Substitutions at the contact between a nanobody and a DUF4336 domain-containing protein

Target, a DUF4336 domain-containing protein from Alphaproteobacteria (possibly one domain of a longer protein): MTSFIPYAPLNVPKPFGEDIWIVDGPEIRMDFGPGSFPFPTRMTVVRVDGALWIHSPIAPDEALFDAIDRLGTVAWLVAPNSIHYWYVADWQERYPGARTAAVPGLDTKAKRPFRIDAWLGDAIDGWPEPVDTILVPGTTVTEAVFFHRPSRTVLLTDLIENFEPQRARSALTRSIIRLAGVAHLRGRTPPDMRLTFWPKRSAVRAAVEGILDWDCERVVMAHGLPYDSGGAAELRRALGWAV
Starting binder, a nanobody of 126 residues: QVQLQESGGGLVQAGGSLRLSCAASGNISRLVLMGWYRQAPGKERELVASIVYDGTTKYADSVKGRFTISRDNAKNTVYLQMNSLKPEDTAVYYCAALRLGGGPFLLLGGGLKWYWGQGTQVTVSS

Folding the sequences together gives this model.
Amino acid sequence: MTSFIPYAPLNVPKPFGEDIWIVDGPEIRMDFGPGSFPFPTRMTVVRVDGALWIHSPIAPDEALFDAIDRLGTVAWLVAPNSIHYWYVADWQERYPGARTAAVPGLDTKAKRPFRIDAWLGDAIDGWPEPVDTILVPGTTVTEAVFFHRPSRTVLLTDLIENFEPQRARSALTRSIIRLAGVAHLRGRTPPDMRLTFWPKRSAVRAAVEGILDWDCERVVMAHGLPYDSGGAAELRRALGWAV
Amino acid sequence: QVQLQESGGGLVQAGGSLRLSCAASGNISRLVLMGWYRQAPGKERELVASIVYDGTTKYADSVKGRFTISRDNAKNTVYLQMNSLKPEDTAVYYCAALRLGGGPFLLLGGGLKWYWGQGTQVTVSS
Repeated sequence: MTSFIPYAPLNVPKPFGEDIWIVDGPEIRMDFGPGSFPFPTRMTVVRVDGALWIHSPIAPDEALFDAIDRLGTVAWLVAPNSIHYWYVADWQERYPGARTAAVPGLDTKAKRPFRIDAWLGDAIDGWPEPVDTILVPGTTVTEAVFFHRPSRTVLLTDLIENFEPQRARSALTRSIIRLAGVAHLRGRTPPDMRLTFWPKRSAVRAAVEGILDWDCERVVMAHGLPYDSGGAAELRRALGWAV
Repeated sequence: QVQLQESGGGLVQAGGSLRLSCAASGNISRLVLMGWYRQAPGKERELVASIVYDGTTKYADSVKGRFTISRDNAKNTVYLQMNSLKPEDTAVYYCAALRLGGGPFLLLGGGLKWYWGQGTQVTVSS
């Protein structure tokens, strides 16, 4: 039984803005020792001159691949933090001509190995021109944040979590979301994640100031309800702890 | 670390009542669930009743209508009111708490951790 009511339909690219789609995927379970928690998955697709840039690939699915092929040619696969890389290898197998960009350190941290062609944070040859990148450096997890200029969309992964408690099927799961402080209408950086940024707080501040300067319209994150408008105000609220 | 201190067990005649208490102390700010489990001799430990952070309760079928779980948030204490006790209710009763743990991510790095009390004996005589 799924733990969450999904953002149906799954495995279908859904328009989110100009040349940008979100794809909601099946939930996965993250196991750590005596416990686990289910996470709905999400990837984002950007098209630039017929070439597709795939952020945080979700589980492989034939109907999904067919839909992606109709949108364009997969040119980039992106692992935006050390958690959201799990399916990159599967997408490399399906799209062997695509290049892969990853956050620094994934070559040693990843439990499923995959090829890395470029490091996020560096200048990257052939990177799609309208996609800007800022790294938010952490001691535990570094997250690459992206801005798609044509749609004015900021792409996050875990830096903001915005779960809708009414989608959780059990009282226990709803209570976990609320006690974690990541419930929509007040989605935010998880409090324990905030603490891991403290040792690098000057660099984090500079990164967040850059993110806020994008003055976005839309925000997508890996978990929860995206913001299809008013994104700049939501980012100032949710990331204000860093500035 | 969460410490759970149980009280209120003992010997009672069939048809009688007991009230168990479990006081939680230590790092208790993130308890998502508290409850009572019991273990009779030669049997597996089983859920008796639980209460989630939002107040939602759950009961084993064998105790529904006779037992009531409640919580006093000011005292960080959960109670089990046991009425109409039967000899088959005889067991060691354990308080349990589920805490949302720490880590780099609340949901990704910390996980959920169970804490248990030492148990208190309830004996229902015929």

Both chains are numbered sequentially from the first residue shown, so the nanobody positions are not Kabat or IMGT numbers. The effects on binding described here, like the structures, are best read as reasonable guesses from a structure prediction model; nobody has measured them.

The site on the target is mostly greasy, with charges around it. One side is a helical stretch, A171 to A180, offering A171, L172, I176, I177 and L179 along with the basic residues R174 and R178. Facing it is a loop and strand segment, M30 to F39, rich in aromatics: F32, F37 and F39. I83, V141 and M193 add more hydrophobic surface, while D158, E161 and D192 bring negative charge.

In the starting model, the nanobody's CDR1 places V32 on L172, I176 and L179 of the target, and L33 on L172. In CDR2, V52 and T56 rest on A171, and Y53 on S175 and L179. The long CDR3 does the rest: L98 meets L172, L100 meets L179 and A180, L107 and L108 meet F39, L112 meets I176, and F105 sits against D158 and M193 while its backbone hydrogen-bonds to D192.

The first candidate carries one substitution, L98I, near the start of CDR3. L98 contacts the target's L172. The calculation disfavors the change, and the starting design remains the best design so far. The model doesn't settle on a reliable placement for I98, so there are no new contacts to read. Isoleucine is as greasy as leucine, so the likely problem is its different shape, branched closer to the backbone.

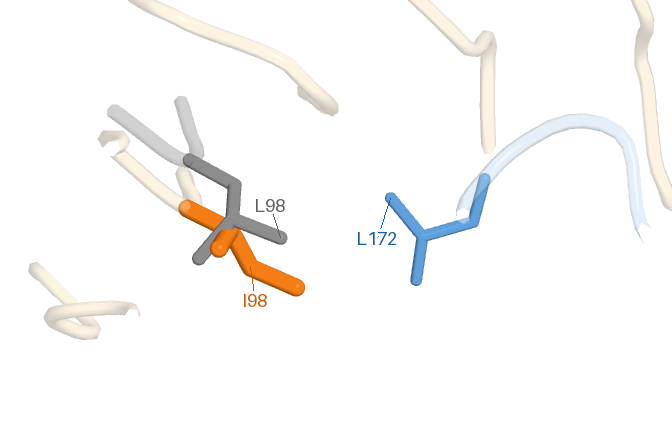
Close-up of L98I, with the old side chain in gray, the new one in orange and the target's L172 in blue. In every panel, a dashed line is a polar contact in that particular model; the description keeps to bonds found in a majority of the models.

The next candidate combines L33I in CDR1 with P104N in CDR3. L33 lies on the target's L172, whereas P104 only grazes D192, M193 and T196. Predicted binding is weaker, and the starting design is kept. Neither new residue is placed with confidence, and the pair can't be separated. One plausible factor is that asparagine brings a polar group to a partly hydrophobic area without a clear partner.

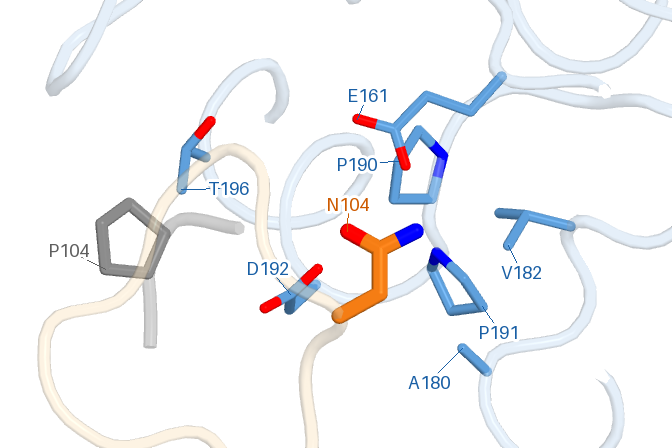
Close-up of P104N, laid onto the earlier design's pose, with the target's E161, A180, V182, P190, P191, D192 and T196.

Now V32Y, alone, in CDR1. V32 is a small hydrophobic residue touching three target side chains on the helix: L172, I176 and L179. With tyrosine there, the complex is predicted to be less stable, so the starting design stands. The modelled position of Y32 is too uncertain to interpret. Tyrosine is much larger than valine and carries a hydroxyl, and a spot that suits valine may simply lack the room.

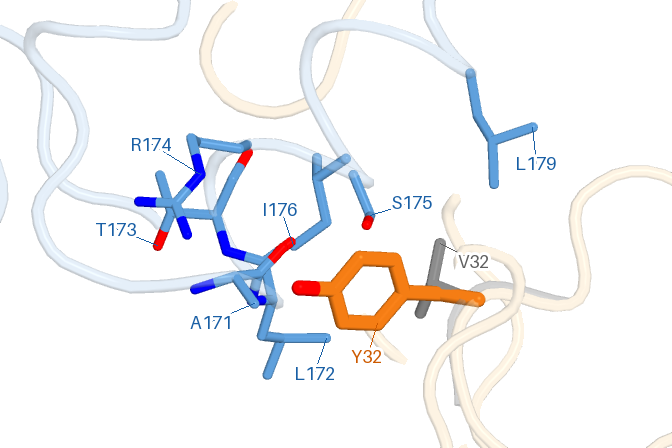
Close-up of V32Y, laid onto the earlier design's pose, with the target's A171, L172, T173, R174, S175, I176 and L179.

L33A returns to CDR1 with a single substitution at the residue that meets the target's L172. This candidate ranks lower than the starting design, which is retained. No dependable contact can be assigned to A33. Alanine keeps the hydrophobic character but loses most of leucine's bulk, so the likely cost is lost contact area.

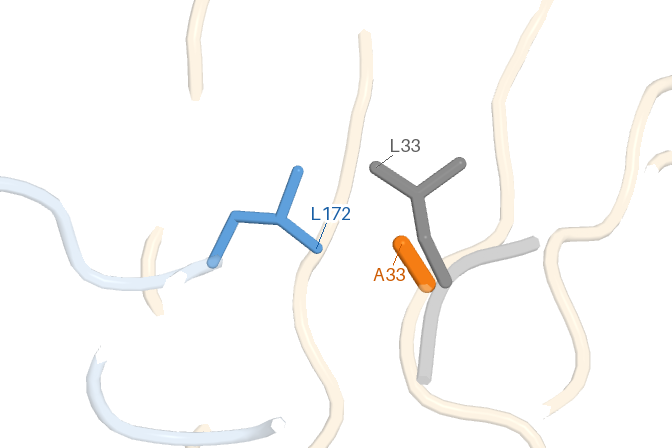
Close-up of L33A, with the target's L172.

L98G does something similar in CDR3, removing the whole side chain that leucine rests on the target's L172. It is predicted to bind more weakly, and the starting design is again kept. The model gives no trustworthy position for G98. Glycine offers no side chain to cover L172 and also makes the loop more flexible; either could contribute.

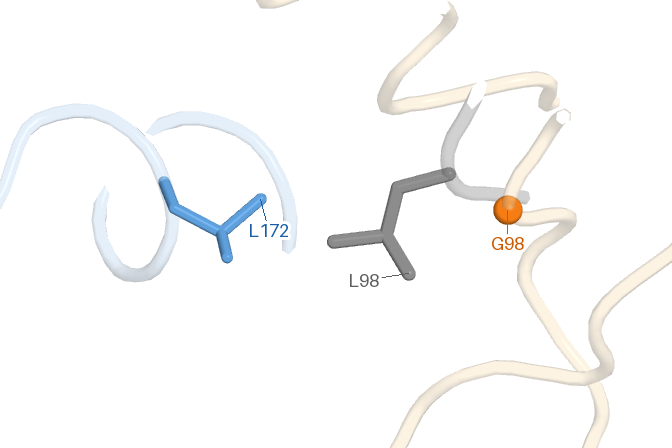
Close-up of L98G, with the target's L172.

The following candidate pairs L98I with L107A. L98 touches the target's L172, and L107, further along CDR3, touches F39. The calculation disfavors the pair, and the starting design goes forward unchanged. Neither replacement has a reliable modelled contact. L98I is also disfavored alone, so this result doesn't show what L107A does by itself, though trimming leucine to alanine would be expected to leave less to cover F39.

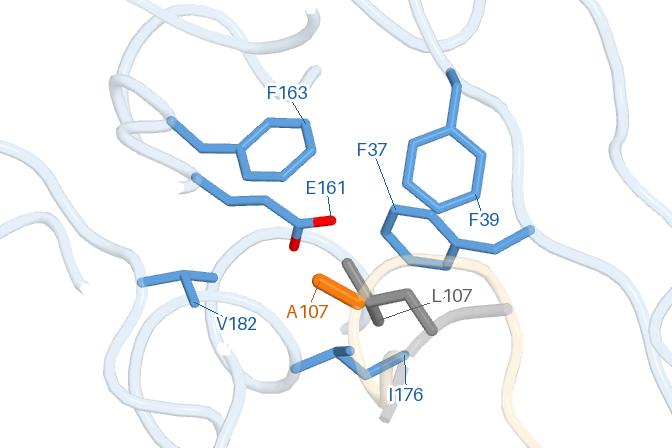
Close-up of L107A, with the target's F37, F39, E161, F163, I176 and V182.

Next come L106S and G109Y, both in CDR3. L106 makes only marginal contact with the target's D192, and G109 is equally marginal against F32. Predicted binding is about the same as before, so the starting design stays in place. The contacts do change: S106 hydrogen-bonds to D192 through both its backbone and its side chain, Y109 reaches F32 and I83, and L112 gains G35 as the pose shifts. These look like gains on paper, and the contacts don't explain why they bring no predicted benefit.

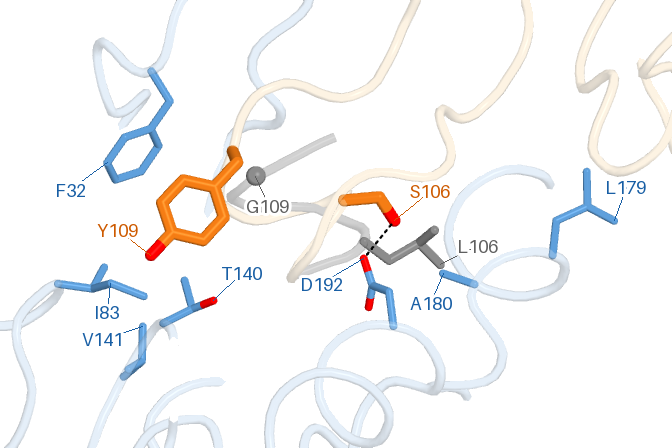
Close-up of L106S and G109Y, with the target's F32, I83, T140, V141, L179, A180 and D192.

A more heavily charged candidate has T56E in CDR2 with L106D and L108D in CDR3. T56 lies on the target's A171, L106 skims D192, and L108 covers F39. The combination is predicted to destabilize the complex, and the starting design is kept. None of the three acids is placed confidently. The three effects can't be divided, but an aspartate near the target's acidic D192 invites repulsion, which is one reasonable explanation.

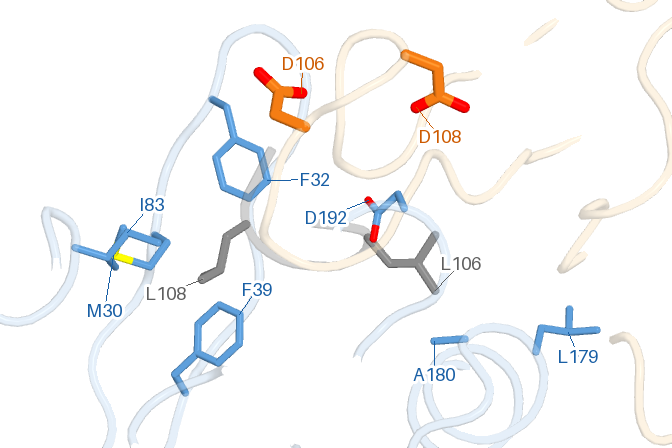
Close-up of L106D and L108D, laid onto the earlier design's pose, with the target's M30, F32, F39, I83, L179, A180 and D192.

P104F revisits the CDR3 proline that only grazes the target's D192, M193 and T196. As a single substitution it is favored by the calculation, and it becomes the best design so far. F104 now lies against I83, V141, D192 and M193, and its backbone hydrogen-bonds to D192. The likely reason is that a large aromatic ring covers hydrophobic surface that proline leaves mostly bare.

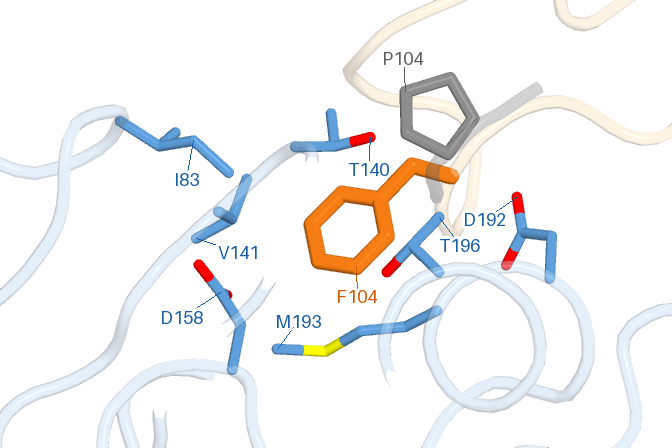
Close-up of P104F, with the target's I83, T140, V141, D158, D192, M193 and T196.

On that background, the next candidate has D54E in CDR2 and L108R in CDR3. D54 lightly touches the target's A171 and S175, and L108, which has moved off F39 in this model, has only a passing contact with T140. Predicted binding is stronger, and both substitutions are carried forward. E54 packs against A171 and R174, forms a salt bridge with R174, and hydrogen-bonds to S175 through its backbone. R108 does little beyond brushing D31, and V52 gains L172. The longer acidic side chain meeting a basic residue is the most visible improvement, but the two substitutions arrive together and the credit can't be assigned.

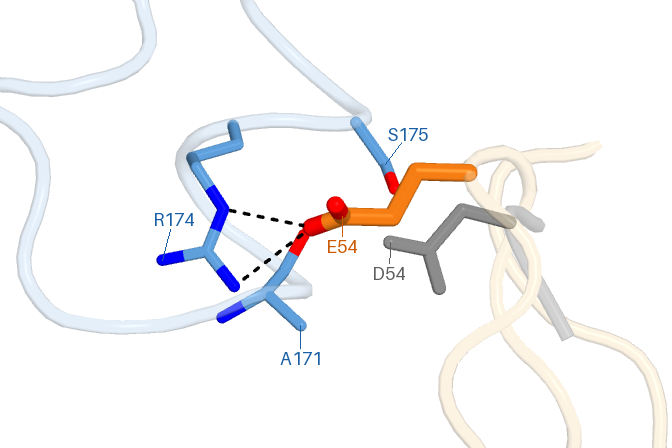
Close-up of D54E, with the target's A171, R174 and S175.

V52L in CDR2 and L107N in CDR3 come next. V52 now sits on the target's A171 and L172, and L107 sits on T140. This candidate ranks lower, so the best design so far is unchanged. L52 keeps the same two neighbors, but N107 merely skims M30. The pose shifts, with gains (the R30 side chain hydrogen-bonds to the backbone of L179, F104 reaches F39, F105 reaches H223) and losses (V32 leaves L172, and E54 no longer packs on A171 or R174). The weakened packing of E54 may matter, though the two substitutions can't be told apart.

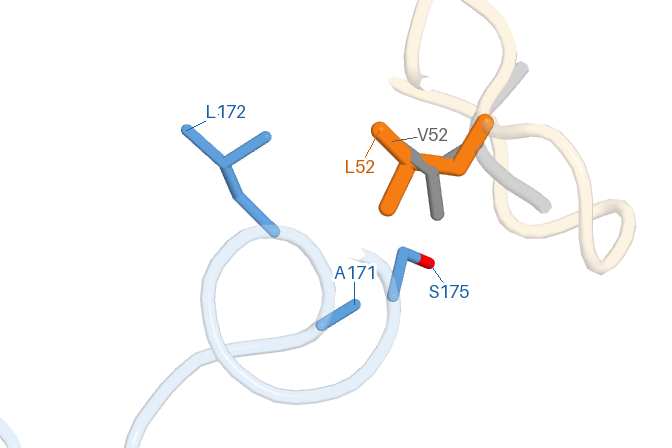
Close-up of V52L, with the target's A171, L172 and S175.

V52Y tests the same CDR2 position alone, again starting from a valine on the target's A171 and L172. It is predicted to bind more tightly and is taken forward as the best design so far. Y52 touches the same two residues. Elsewhere, R30 gains a side-chain hydrogen bond to the backbone of L179, while V32 loses L172 and Y53 loses S175. The probable benefit is tyrosine's larger aromatic surface over the same hydrophobic patch.

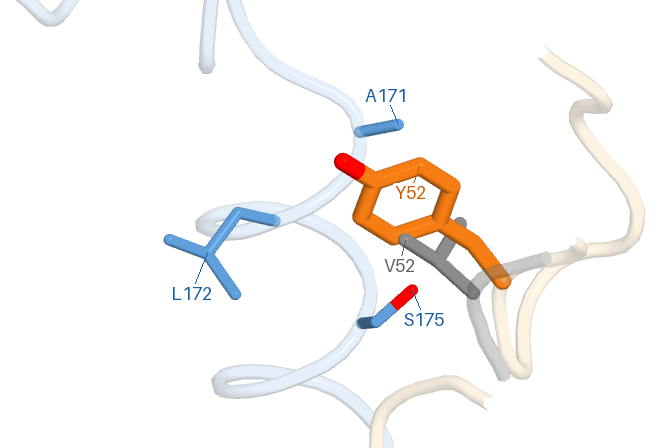
Close-up of V52Y, with the target's A171, L172 and S175.

L31I in CDR1 and G101L in CDR3 follow. L31 only skims the target's L179, and G101 has no lasting contact with the target. The calculation sees essentially no difference, and the best design so far stays as it is. Both new residues behave like the old ones. G110 gains a backbone-to-backbone hydrogen bond with the target's G33, while the R30 hydrogen bond to L179 and the contact of L100 with L179 disappear. Substitutions this far from the target's surface would be expected to have little direct effect.

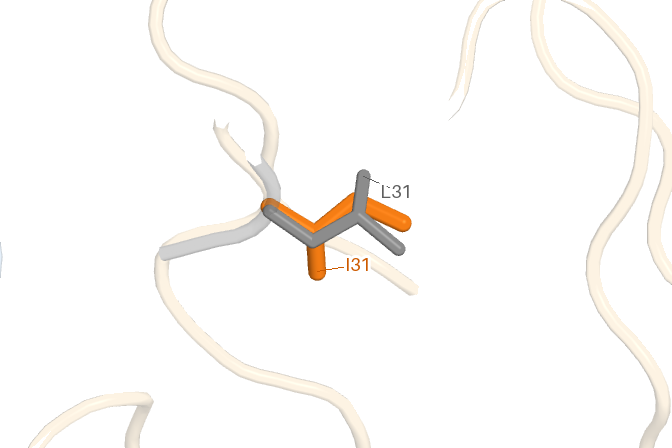
Close-up of L31I, where no target residue is close enough to be drawn.

The next candidate joins L100Y and G103K, both in CDR3. L100 contacts the target's F32, I176, L179 and A180, and G103 lightly touches F32 and D192. Predicted binding is stronger, and both changes are adopted. Y100 keeps I176 and A180 only, and K103 stays at the edge of D192. Around them, V32 regains L172 but loses I176, F104 gains E161 but loses F32, R108 now packs on F32, and the R30 hydrogen bond is gone. A positive lysine near the negative D192 is plausibly helpful, but the contacts don't isolate the cause, and neither substitution can claim the result.

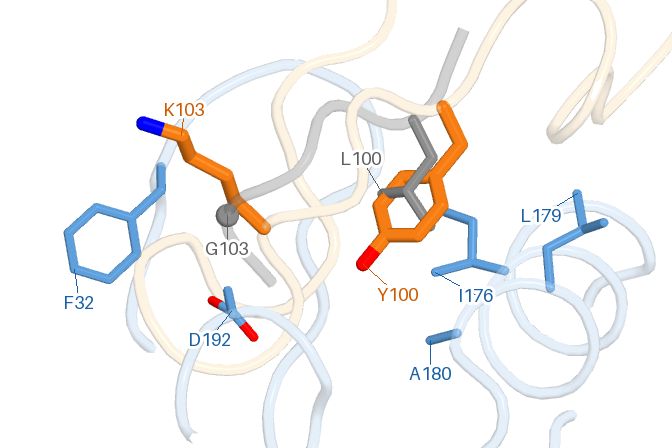
Close-up of L100Y and G103K, with the target's F32, I176, L179, A180 and D192.

Y52I and R108F are introduced together. Y52 covers the target's A171 and L172. R108 now packs on F32 and F39 and shares a backbone-to-backbone hydrogen bond with F37. This candidate ranks far lower, a large predicted loss, and the best design so far is retained. Neither new residue has a dependable placement. The two can't be separated, but isoleucine gives up the aromatic surface that the calculation favored at position 52.

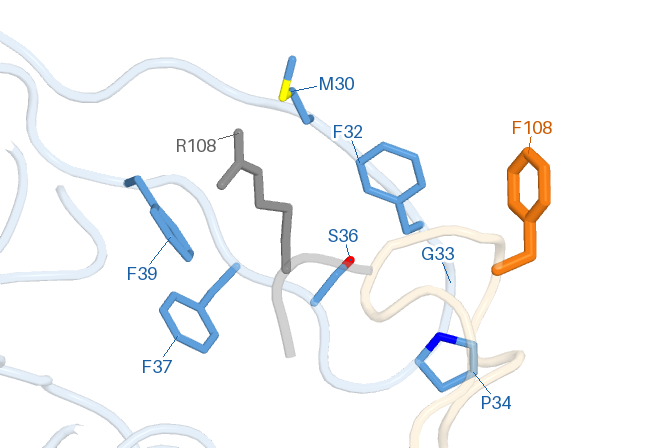
Close-up of R108F, laid onto the earlier design's pose, with the target's M30, F32, G33, P34, S36, F37 and F39.

R30S is a single substitution in CDR1, at a residue that in the current model only grazes the target's L179. It is predicted to bind more weakly and isn't carried forward. S30 grazes L179 just as R30 does. The differences lie in CDR3: F104 gains L179 and P191 but loses F37 and F39, Y100 loses A180, and L106 gains F32. The direct contacts of residue 30 don't explain the drop; the rearranged aromatic packing may.

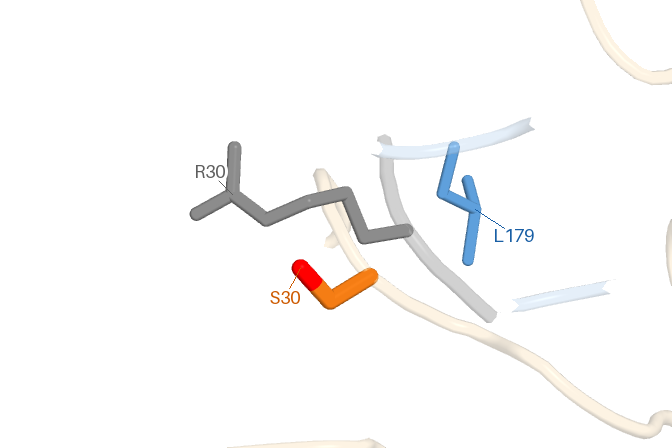
Close-up of R30S, with the target's L179.

Another candidate holds three substitutions: L31I in CDR1, with Y100W and K103H in CDR3. L31 skims the target's L179, Y100 packs on I176 and A180, and K103 lies at the margin of D192. The trio is predicted to stabilize the complex and is accepted as the best design so far. I31 and H103 touch what their predecessors touched, while W100 covers L179 as well as I176 and A180, and F104 gains I177. Tryptophan's larger aromatic surface is the likeliest contributor, although the three aren't tested apart.

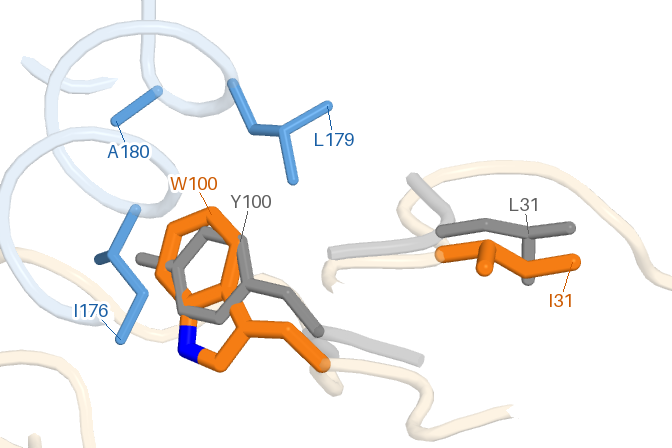
Close-up of Y100W and L31I, with the target's I176, L179 and A180.

That last candidate is the best overall, and it ranks far higher than the starting design. It differs at seven positions: L31I, V52Y, D54E, L100W, G103H, P104F and L108R.

Final binder: QVQLQESGGGLVQAGGSLRLSCAASGNISRIVLMGWYRQAPGKERELVASIYYEGTTKYADSVKGRFTISRDNAKNTVYLQMNSLKPEDTAVYYCAALRWGGHFFLLRGGGLKWYWGQGTQVTVSS

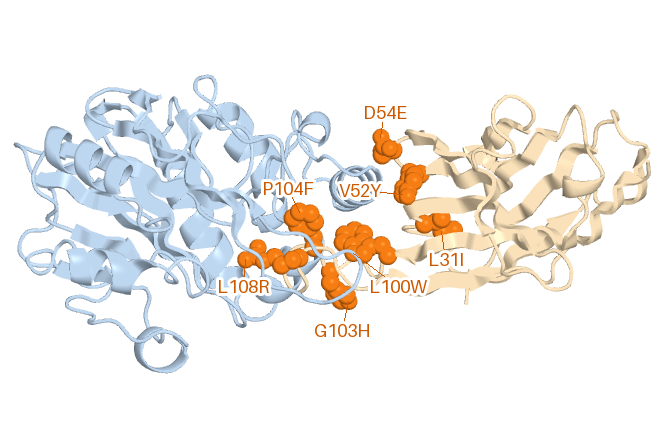
The whole final complex, with the target in pale blue, the binder in pale orange, and the side chains that differ from the start as orange spheres.

What does this target want from a binder? The predictions favor broad aromatic side chains over its hydrophobic surface. Position 104 is the centerpiece: in the final model F104 packs among F37, F39, F163, I176, I177, V182 and P190, with its backbone hydrogen-bonded to D192. F105 beside it covers I83, V141 and M193. Position 100 wants a large aromatic against I176, L179 and A180, with the caution that Y and W there each came with other changes. Position 52 has the clearest case, since tyrosine over A171 and L172 is favored on its own.

Charge seems to pay where it has a partner. E54 pairs with R174, and T56 also hydrogen-bonds to R174. R108 lies across F32 and F39 while its backbone bonds to F37; the acidic and aromatic replacements there were both disfavored, but always in company. Near D192, a basic or neutral residue at 103 looks safer than added acid at 106.

Keep V32 small, and keep leucine at 33 and 98, where every replacement tried was disfavored, even though neither leucine stands out among the final contacts. Keep R30 too, for reasons the contacts leave open. L107 is best left alone, as both substitutions there sat in weaker candidates, though never by themselves. Above all, avoid trimming hydrophobic side chains that cover the helix, and don't count on an extra hydrogen bond alone to improve predicted binding.